# Designing a nanobody against the molybdopterin synthase sulfur carrier subunit

The target is the molybdopterin synthase sulfur carrier subunit from Synechococcales.

Target sequence: MAVSADLPSQVQVRLFAGLREAMGWSEQLVELAPAADATPHQLWRQLGLQPAHPPAGVRVAINQQFATWDASLAAGDELAFLPPISGG

Starting nanobody, numbered sequentially along the chain: EVQLVESGGGVVQPGGSLRLSCAASGFTSSSPWMAWYRQAAGIERELIASINDDGYTVYVDSVKGRFTISRDNSENTMYLQMNSLRAEDTGLYYCARDEGDTYGRLYWGQGTLVTVSS

Predicted starting complex, target first:
Amino acid sequence: MAVSADLPSQVQVRLFAGLREAMGWSEQLVELAPAADATPHQLWRQLGLQPAHPPAGVRVAINQQFATWDASLAAGDELAFLPPISGG
Amino acid sequence: EVQLVESGGGVVQPGGSLRLSCAASGFTSSSPWMAWYRQAAGIERELIASINDDGYTVYVDSVKGRFTISRDNSENTMYLQMNSLRAEDTGLYYCARDEGDTYGRLYWGQGTLVTVSS
């Protein structure tokens, strides 16, 4: 089995609502840092989303399934940051 | 005034199907997320599926592949197609909607009861 060292590790990132407005984009391919664990938390920081510590009410989805902030991302995944829809 | 009205609940055998509807009225934006929650007796209401106005859907693991959320923005209606129903799906199903404003106000319907029993 061949090992492909030249394929970029990319995930499709989607932003919604206020996150989309603040960043000025809604979808972007994002290259994963080679030496870092690829998690939603790491990508939040990598993309410079604010606040730097994700608010407790923001959820994440990987490939359209709710996931945890420390879940592993793989090349080709889609990561969505979902502003809260739960009432207080 | 804003209002969410759920319908389509009922009694069904395991393996059966139901389709829930949520009619929304009085909202001023077509951008917000809508969602289905369910609540079994004695436990907290849990989010099970969400959809935004572009049709992007997200599910919890326990229903993914069995339930399909959809939305008709022209009629302000959200649906939940539930297939391969199991006894554990029994509960009160609520629709919920974010108004889409800066402060993220959430609105709820009254709930529609789904009972899965043999």

All structures and effects on binding described here are predicted by computation, and none has been measured.

## CDR2 and the surface around target Phe16 and Gln64

Round 1 makes the substitution Asn52Thr in the binder's CDR2, and the design ranks better than the start. Asn52 lies against target Phe16, whereas the threonine has no stable partner, and binder Trp33 also loses target Leu82. These contacts do not explain the gain. The variant becomes the template, the best design so far, on which new substitutions are made and judged.

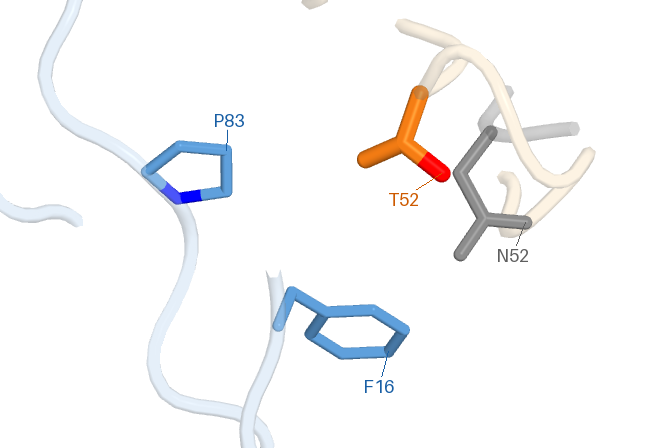
Asn52Thr near target Phe16 and Pro83, with the old side chain gray, the new one orange and target residues blue. Each close-up shows one of several predicted models, with close polar atoms joined by dashes; some don't hold up in repeat predictions, and the text doesn't count them.

Round 2 combines Thr52Val, Thr57Ser and Tyr59Glu, giving a far poorer predicted binder. In the template, Thr57 hydrogen-bonds to target Gln64, and the Tyr59 backbone pairs with that of target Gln64 and Phe66. The variant cannot be placed reliably on the target. The pairing may be disturbed, but no single substitution can be blamed.

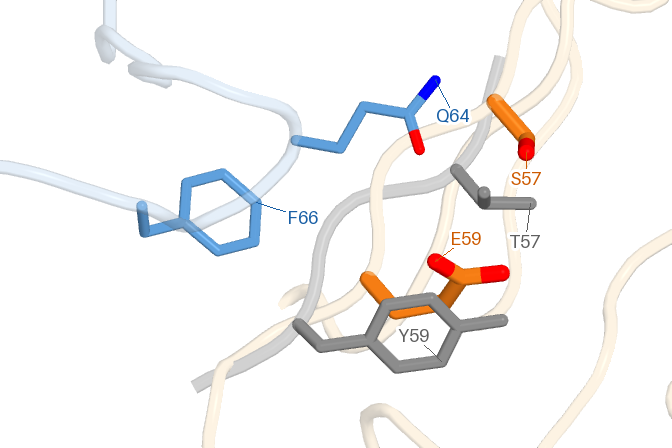
Tyr59Glu and Thr57Ser beside target Gln64 and Phe66.

With Val58Pro and the CDR3 substitution Arg105Thr, round 3 ranks far worse. Binder Arg105 has no lasting contact, but Val58 nestles among target Ala61, Gln64, Gln65, Phe66 and Leu82. No convincing complex emerges, plausibly because proline constrains the backbone between two binder residues that hydrogen-bond to the target.

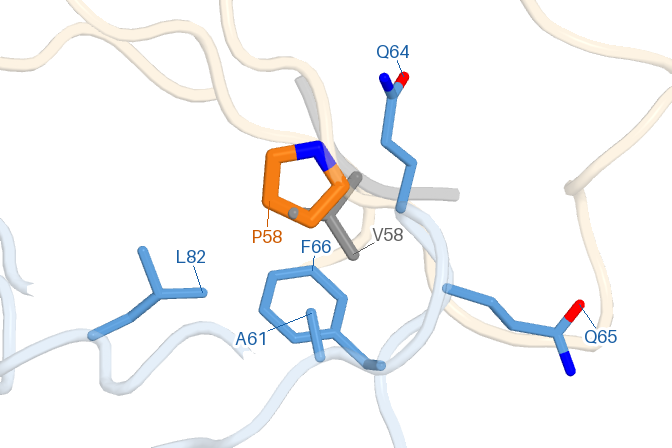
Val58Pro among target Ala61, Gln64, Gln65, Phe66 and Leu82.

Round 4 introduces Thr52Ser, Tyr59Ser and Leu106Ala, and ranks worse. Ser52 meets target Phe16, and Ala106 reaches target Ser86 as well as the Ile85 that leucine contacts. Ser59, however, keeps the backbone bond to target Gln64 and loses the one to Phe66, while binder Asp61 and Lys64 give up contacts with the same loop. Loosening there may outweigh the gains.

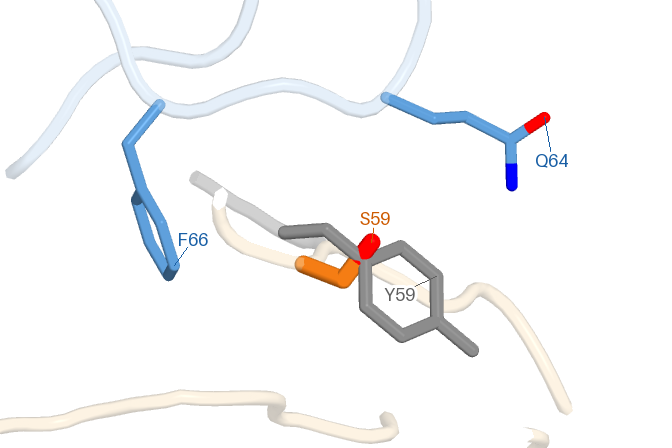
Tyr59Ser beside target Gln64 and Phe66.

Thr52Met and Thr57His, in round 5, yield a much poorer predicted binder. Both enlarge a small side chain, and Thr57 is a hydrogen-bond partner of target Gln64. Crowding is possible, but there is no dependable model of the complex to show it.

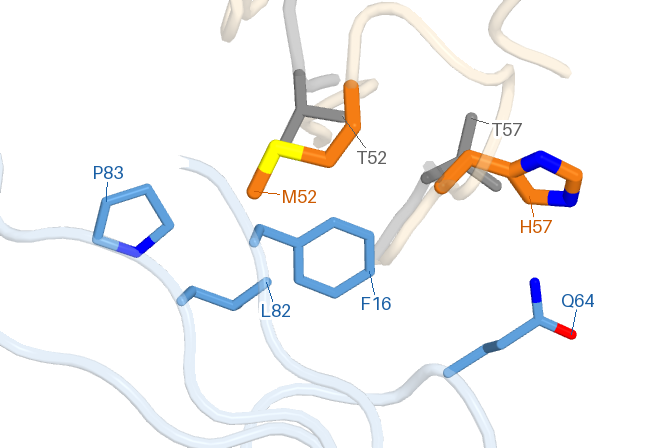
Thr52Met and Thr57His with target Phe16, Gln64, Leu82 and Pro83.

## The target's strands and neighboring loops

Round 6 brings together Asp54Met, Tyr56Trp and Asp98Leu; the result ranks far worse. In the template, Asp54 forms a salt bridge with target Arg20, and Asp98 grazes target Pro84. Binder Tyr56 lies against target Arg14, Phe16, Gln64, Glu78, Ala80 and Leu82, hydrogen-bonding to Glu78. Methionine lacks the charge and tryptophan the hydroxyl, so either could help explain why the variant has no well-defined binding mode.

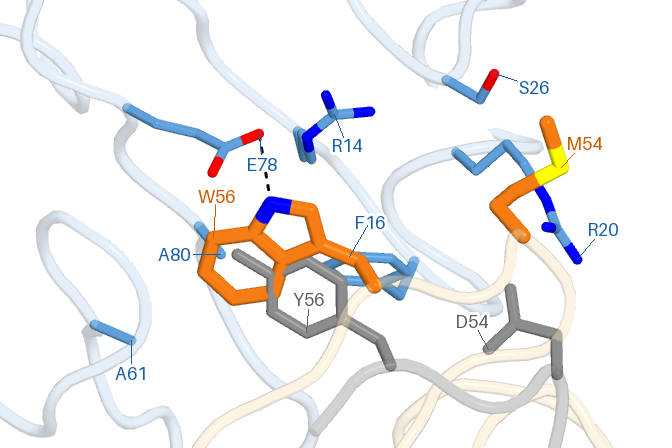
Tyr56Trp and Asp54Met with target residues including Arg14, Phe16, Arg20 and Glu78.

In round 7, Tyr56Ile, Tyr59Leu and Asp98Ser make a far poorer predicted binder, whose position on the target is uncertain. Isoleucine offers neither the flat ring of Tyr56 nor its bond to target Glu78, although the other substitutions may contribute.

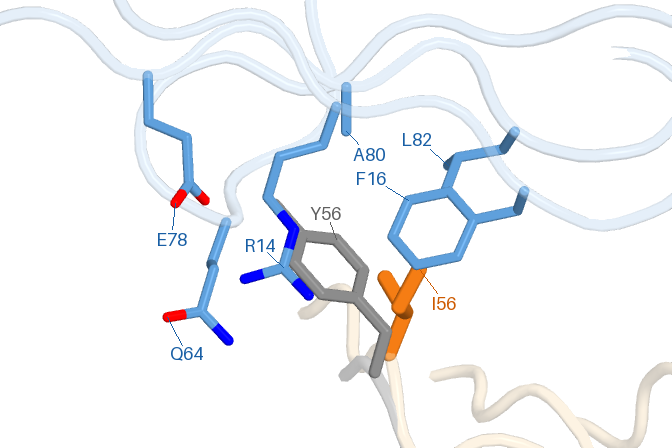
Tyr56Ile, overlaid on the template's pose, near target Arg14, Phe16 and Glu78.

Round 8 tests Thr57Asp, Glu99Arg and Arg105Ser, and this design ranks better. Asp57 preserves threonine's hydrogen bonds to target Gln64, and binder position 99 has no stable contact before or after. Ser105 now brushes target Ser86, whose backbone pairs with that of binder Gly104. The new bond may help, but the credit belongs to the set, which is carried forward as the template.

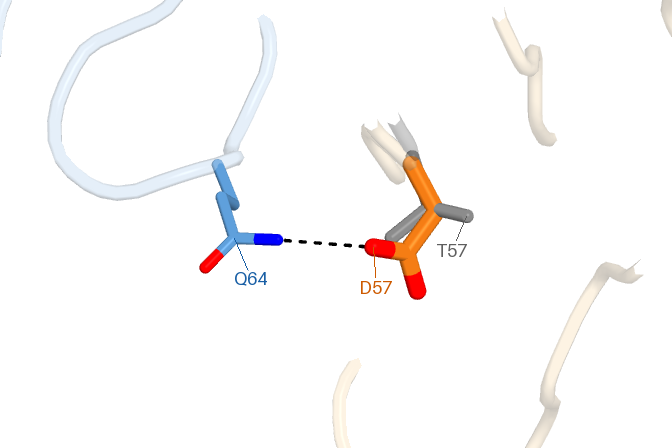
Thr57Asp beside target Gln64.

Pairing Tyr56Arg with Gly104His in round 9 gives a design that ranks far worse and has no reliable placement. Arginine would bring positive charge close to target Arg14. Histidine would add bulk where the flexible glycine bonds to target Ser86. Either could be costly.

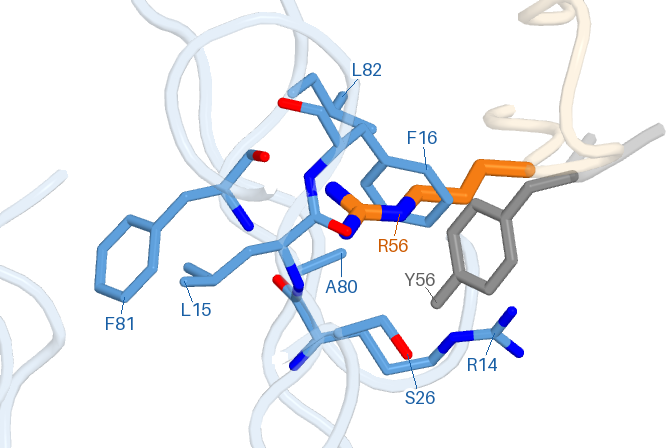
Tyr56Arg, overlaid on the template's pose, near target Arg14, Phe16, Ala80 and Leu82.

Round 10 makes Tyr56His alone, and the variant is a far poorer predicted binder. One substitution here is enough to leave the complex unresolved. Histidine is aromatic and can hydrogen-bond, but it is probably too short to cover the patch around target Phe16 and Ala80 while reaching Glu78.

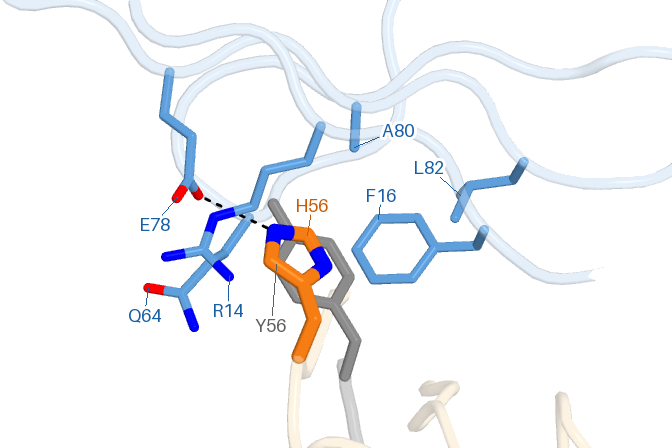
Tyr56His among target Arg14, Phe16, Gln64, Glu78, Ala80 and Leu82.

The round 11 design, with Tyr56Glu and Gly104Ser, ranks far worse, again without a trustworthy complex. Glutamate removes the ring and would set a negative charge beside target Glu78. Serine might also hinder the backbone pairing with target Ser86.

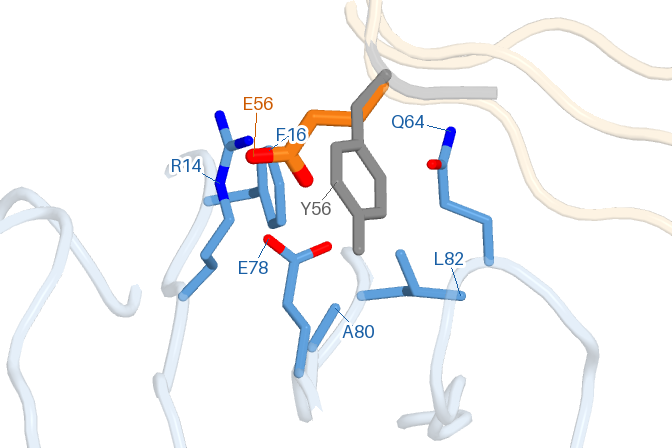
Tyr56Glu, overlaid on the template's pose, near target Arg14, Phe16 and Glu78.

## Target Ile85 and the adjoining hydrophobic surface

Round 12 introduces Ser50Leu and Ser105Asp, producing a better predicted binder. Ser50 only skims target Phe66, whereas Leu50 rests against target Ile85. Binder Leu47 trades target Arg59 for Ile85, binder Pro32 meets target Pro83, and binder Trp33 hydrogen-bonds to the backbone of target Pro84. Asp105 has no stable contact, and binder Gly104 loses its backbone pairing with target Ser86. Fuller burial of the nonpolar Ile85 is a plausible explanation, though neither substitution is tested alone. Both enter the template.

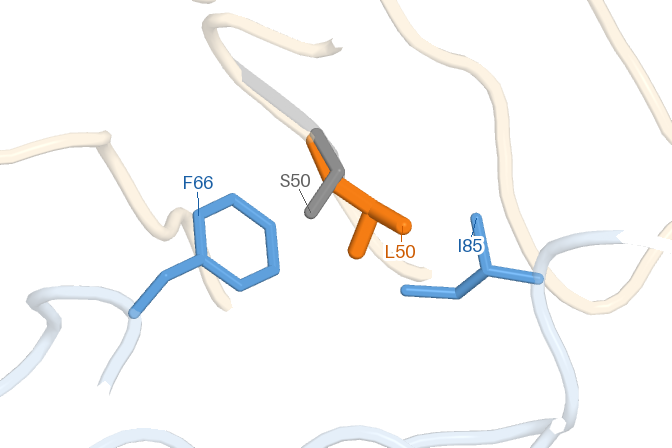
Ser50Leu with target Phe66 and Ile85.

Round 13 adds Asp101Tyr to the reversions Leu50Ser and Asp57Thr, and ranks far worse. Ser50 gives up target Ile85 for glancing contacts with Phe66 and Leu82, and the new contacts of binder Pro32 and Trp33 disappear. Thr57 still bonds to target Gln64, while binder position 101 has no steady partner in either form.

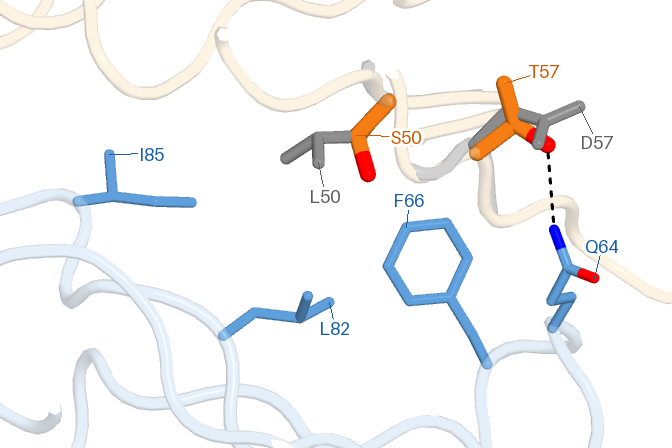
Asp57Thr and Leu50Ser with target Gln64, Phe66, Leu82 and Ile85.

Tyr56Val, Gly104Tyr and Leu106Val make round 14 a much poorer predicted binder, with no clear bound arrangement. In the template, Gly104 now pairs with the backbone of target Gly87, and Leu106 lightly touches target Ile85. Losing the broad contacts of Tyr56 is a likely cause, though the CDR3 changes may add to it.

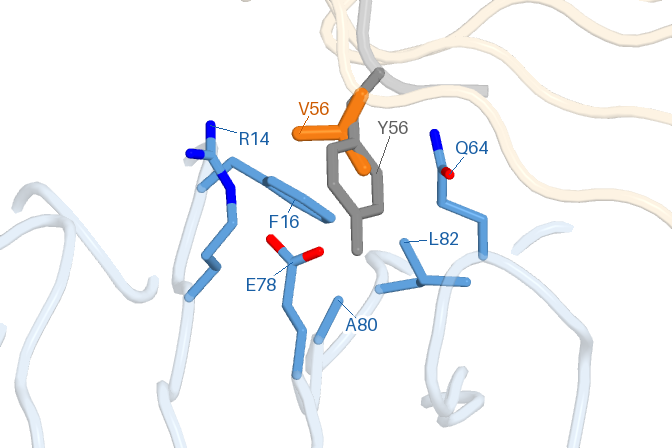
Tyr56Val near target Arg14, Phe16, Glu78 and Leu82.

Round 15 applies just Leu50Ser and Asp57Thr, and it too ranks far worse, so the drop does not require Asp101Tyr. Binder positions 47 and 50 both lose target Ile85, while the bonds to target Gln64 persist. This points toward Leu50 as the more important residue, without excluding a role for Asp57.

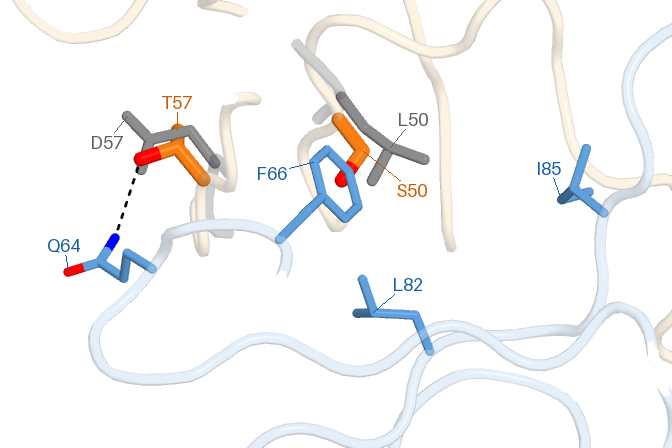
The reversions Asp57Thr and Leu50Ser near target Gln64, Phe66, Leu82 and Ile85.

In round 16, Trp33Ile, Leu50Val and Tyr56Ser give a far poorer predicted binder that cannot be positioned with confidence. All three shrink interface side chains, and isoleucine cannot reproduce tryptophan's hydrogen bond to target Pro84. Packing probably suffers around both target Ile85 and Phe16.

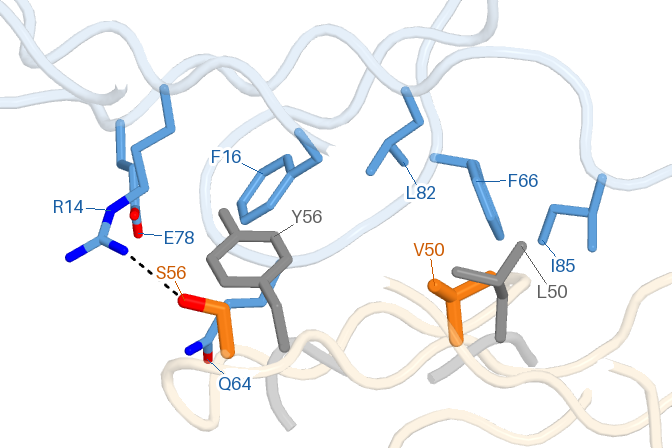
Tyr56Ser and Leu50Val with target residues including Phe16, Phe66, Glu78 and Ile85.

## Binder positions 56 to 59

Round 17 couples Tyr56His with Tyr59Ala and ranks far worse, leaving no credible complex. Binder Tyr59 bonds to target Gln64 and Phe66 through its backbone, which alanine could in principle also do. Because Tyr56His alone causes a large drop, the alanine's effect cannot be judged.

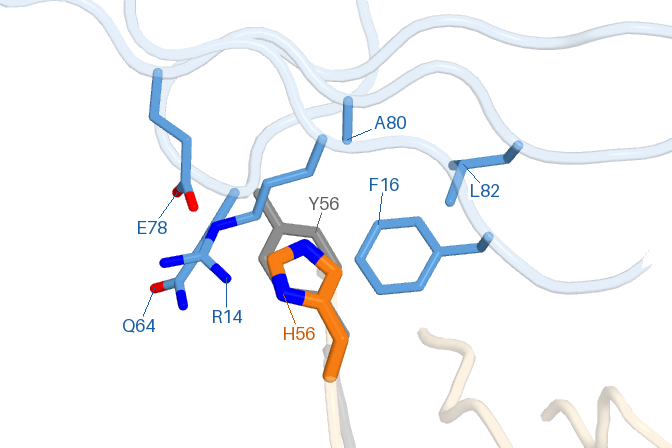
Tyr56His near target Arg14, Phe16, Glu78 and Ala80.

Val58Leu, the sole substitution in round 18, makes a far poorer predicted binder with no settled binding mode. Leucine is hydrophobic like valine, but it is longer and branches farther from the backbone. The site bounded by target Ala61, Phe66 and Leu82 therefore seems to select for shape, consistent with the proline variant.

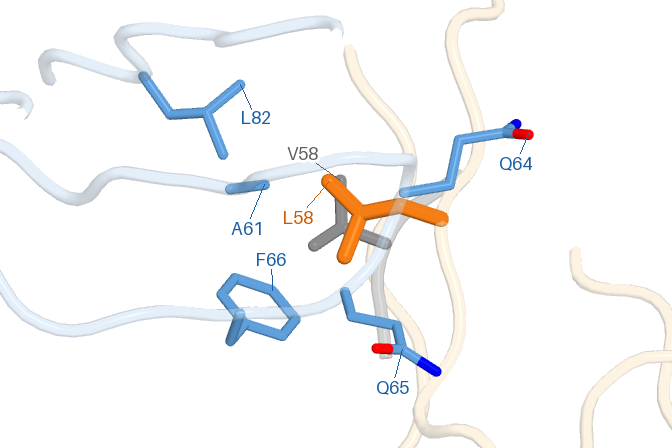
Val58Leu among target Ala61, Gln64, Gln65, Phe66 and Leu82.

## The interface as a whole

The best design is the round 12 template, which ranks far better than the start and has a confidently predicted interface. It carries Ser50Leu, Asn52Thr, Thr57Asp, Glu99Arg and Arg105Asp.

Final sequence: EVQLVESGGGVVQPGGSLRLSCAASGFTSSSPWMAWYRQAAGIERELIALITDDGYDVYVDSVKGRFTISRDNSENTMYLQMNSLRAEDTGLYYCARDRGDTYGDLYWGQGTLVTVSS

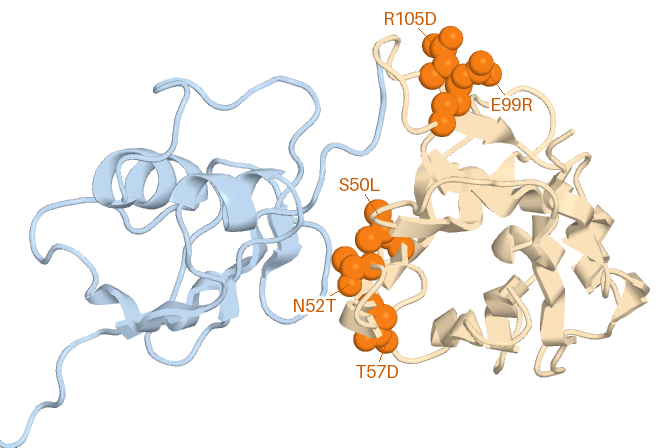
The final complex, with the target pale blue, the binder pale orange and side chains that differ from the start as orange spheres.

The predictions favor an interface centered on CDR2, with tyrosine at binder position 56 to span the target's strands and bond to Glu78, and compact valine at 58 against target Ala61, Phe66 and Leu82. Even conservative single substitutions at these positions rank far worse. Beside them, binder Asp57 and Tyr59 hydrogen-bond to the target loop running from Gln64 to Phe66, supported by framework Val60, Asp61 and Lys64. Threonine is preferred to asparagine at 52, and acidic Asp54 complements target Arg20.

The predictions also favor a nonpolar cover for target Ile85, supplied by binder Trp33, Leu47 and Leu50, although this evidence comes from combined substitutions. Binder positions 99 and 105 make no stable contact, and their individual value is unknown. The changes to avoid, on these models, are replacing Tyr56, reshaping Val58, shrinking the side chains around target Ile85 and disturbing the backbone pairing with the target's Gln64 loop.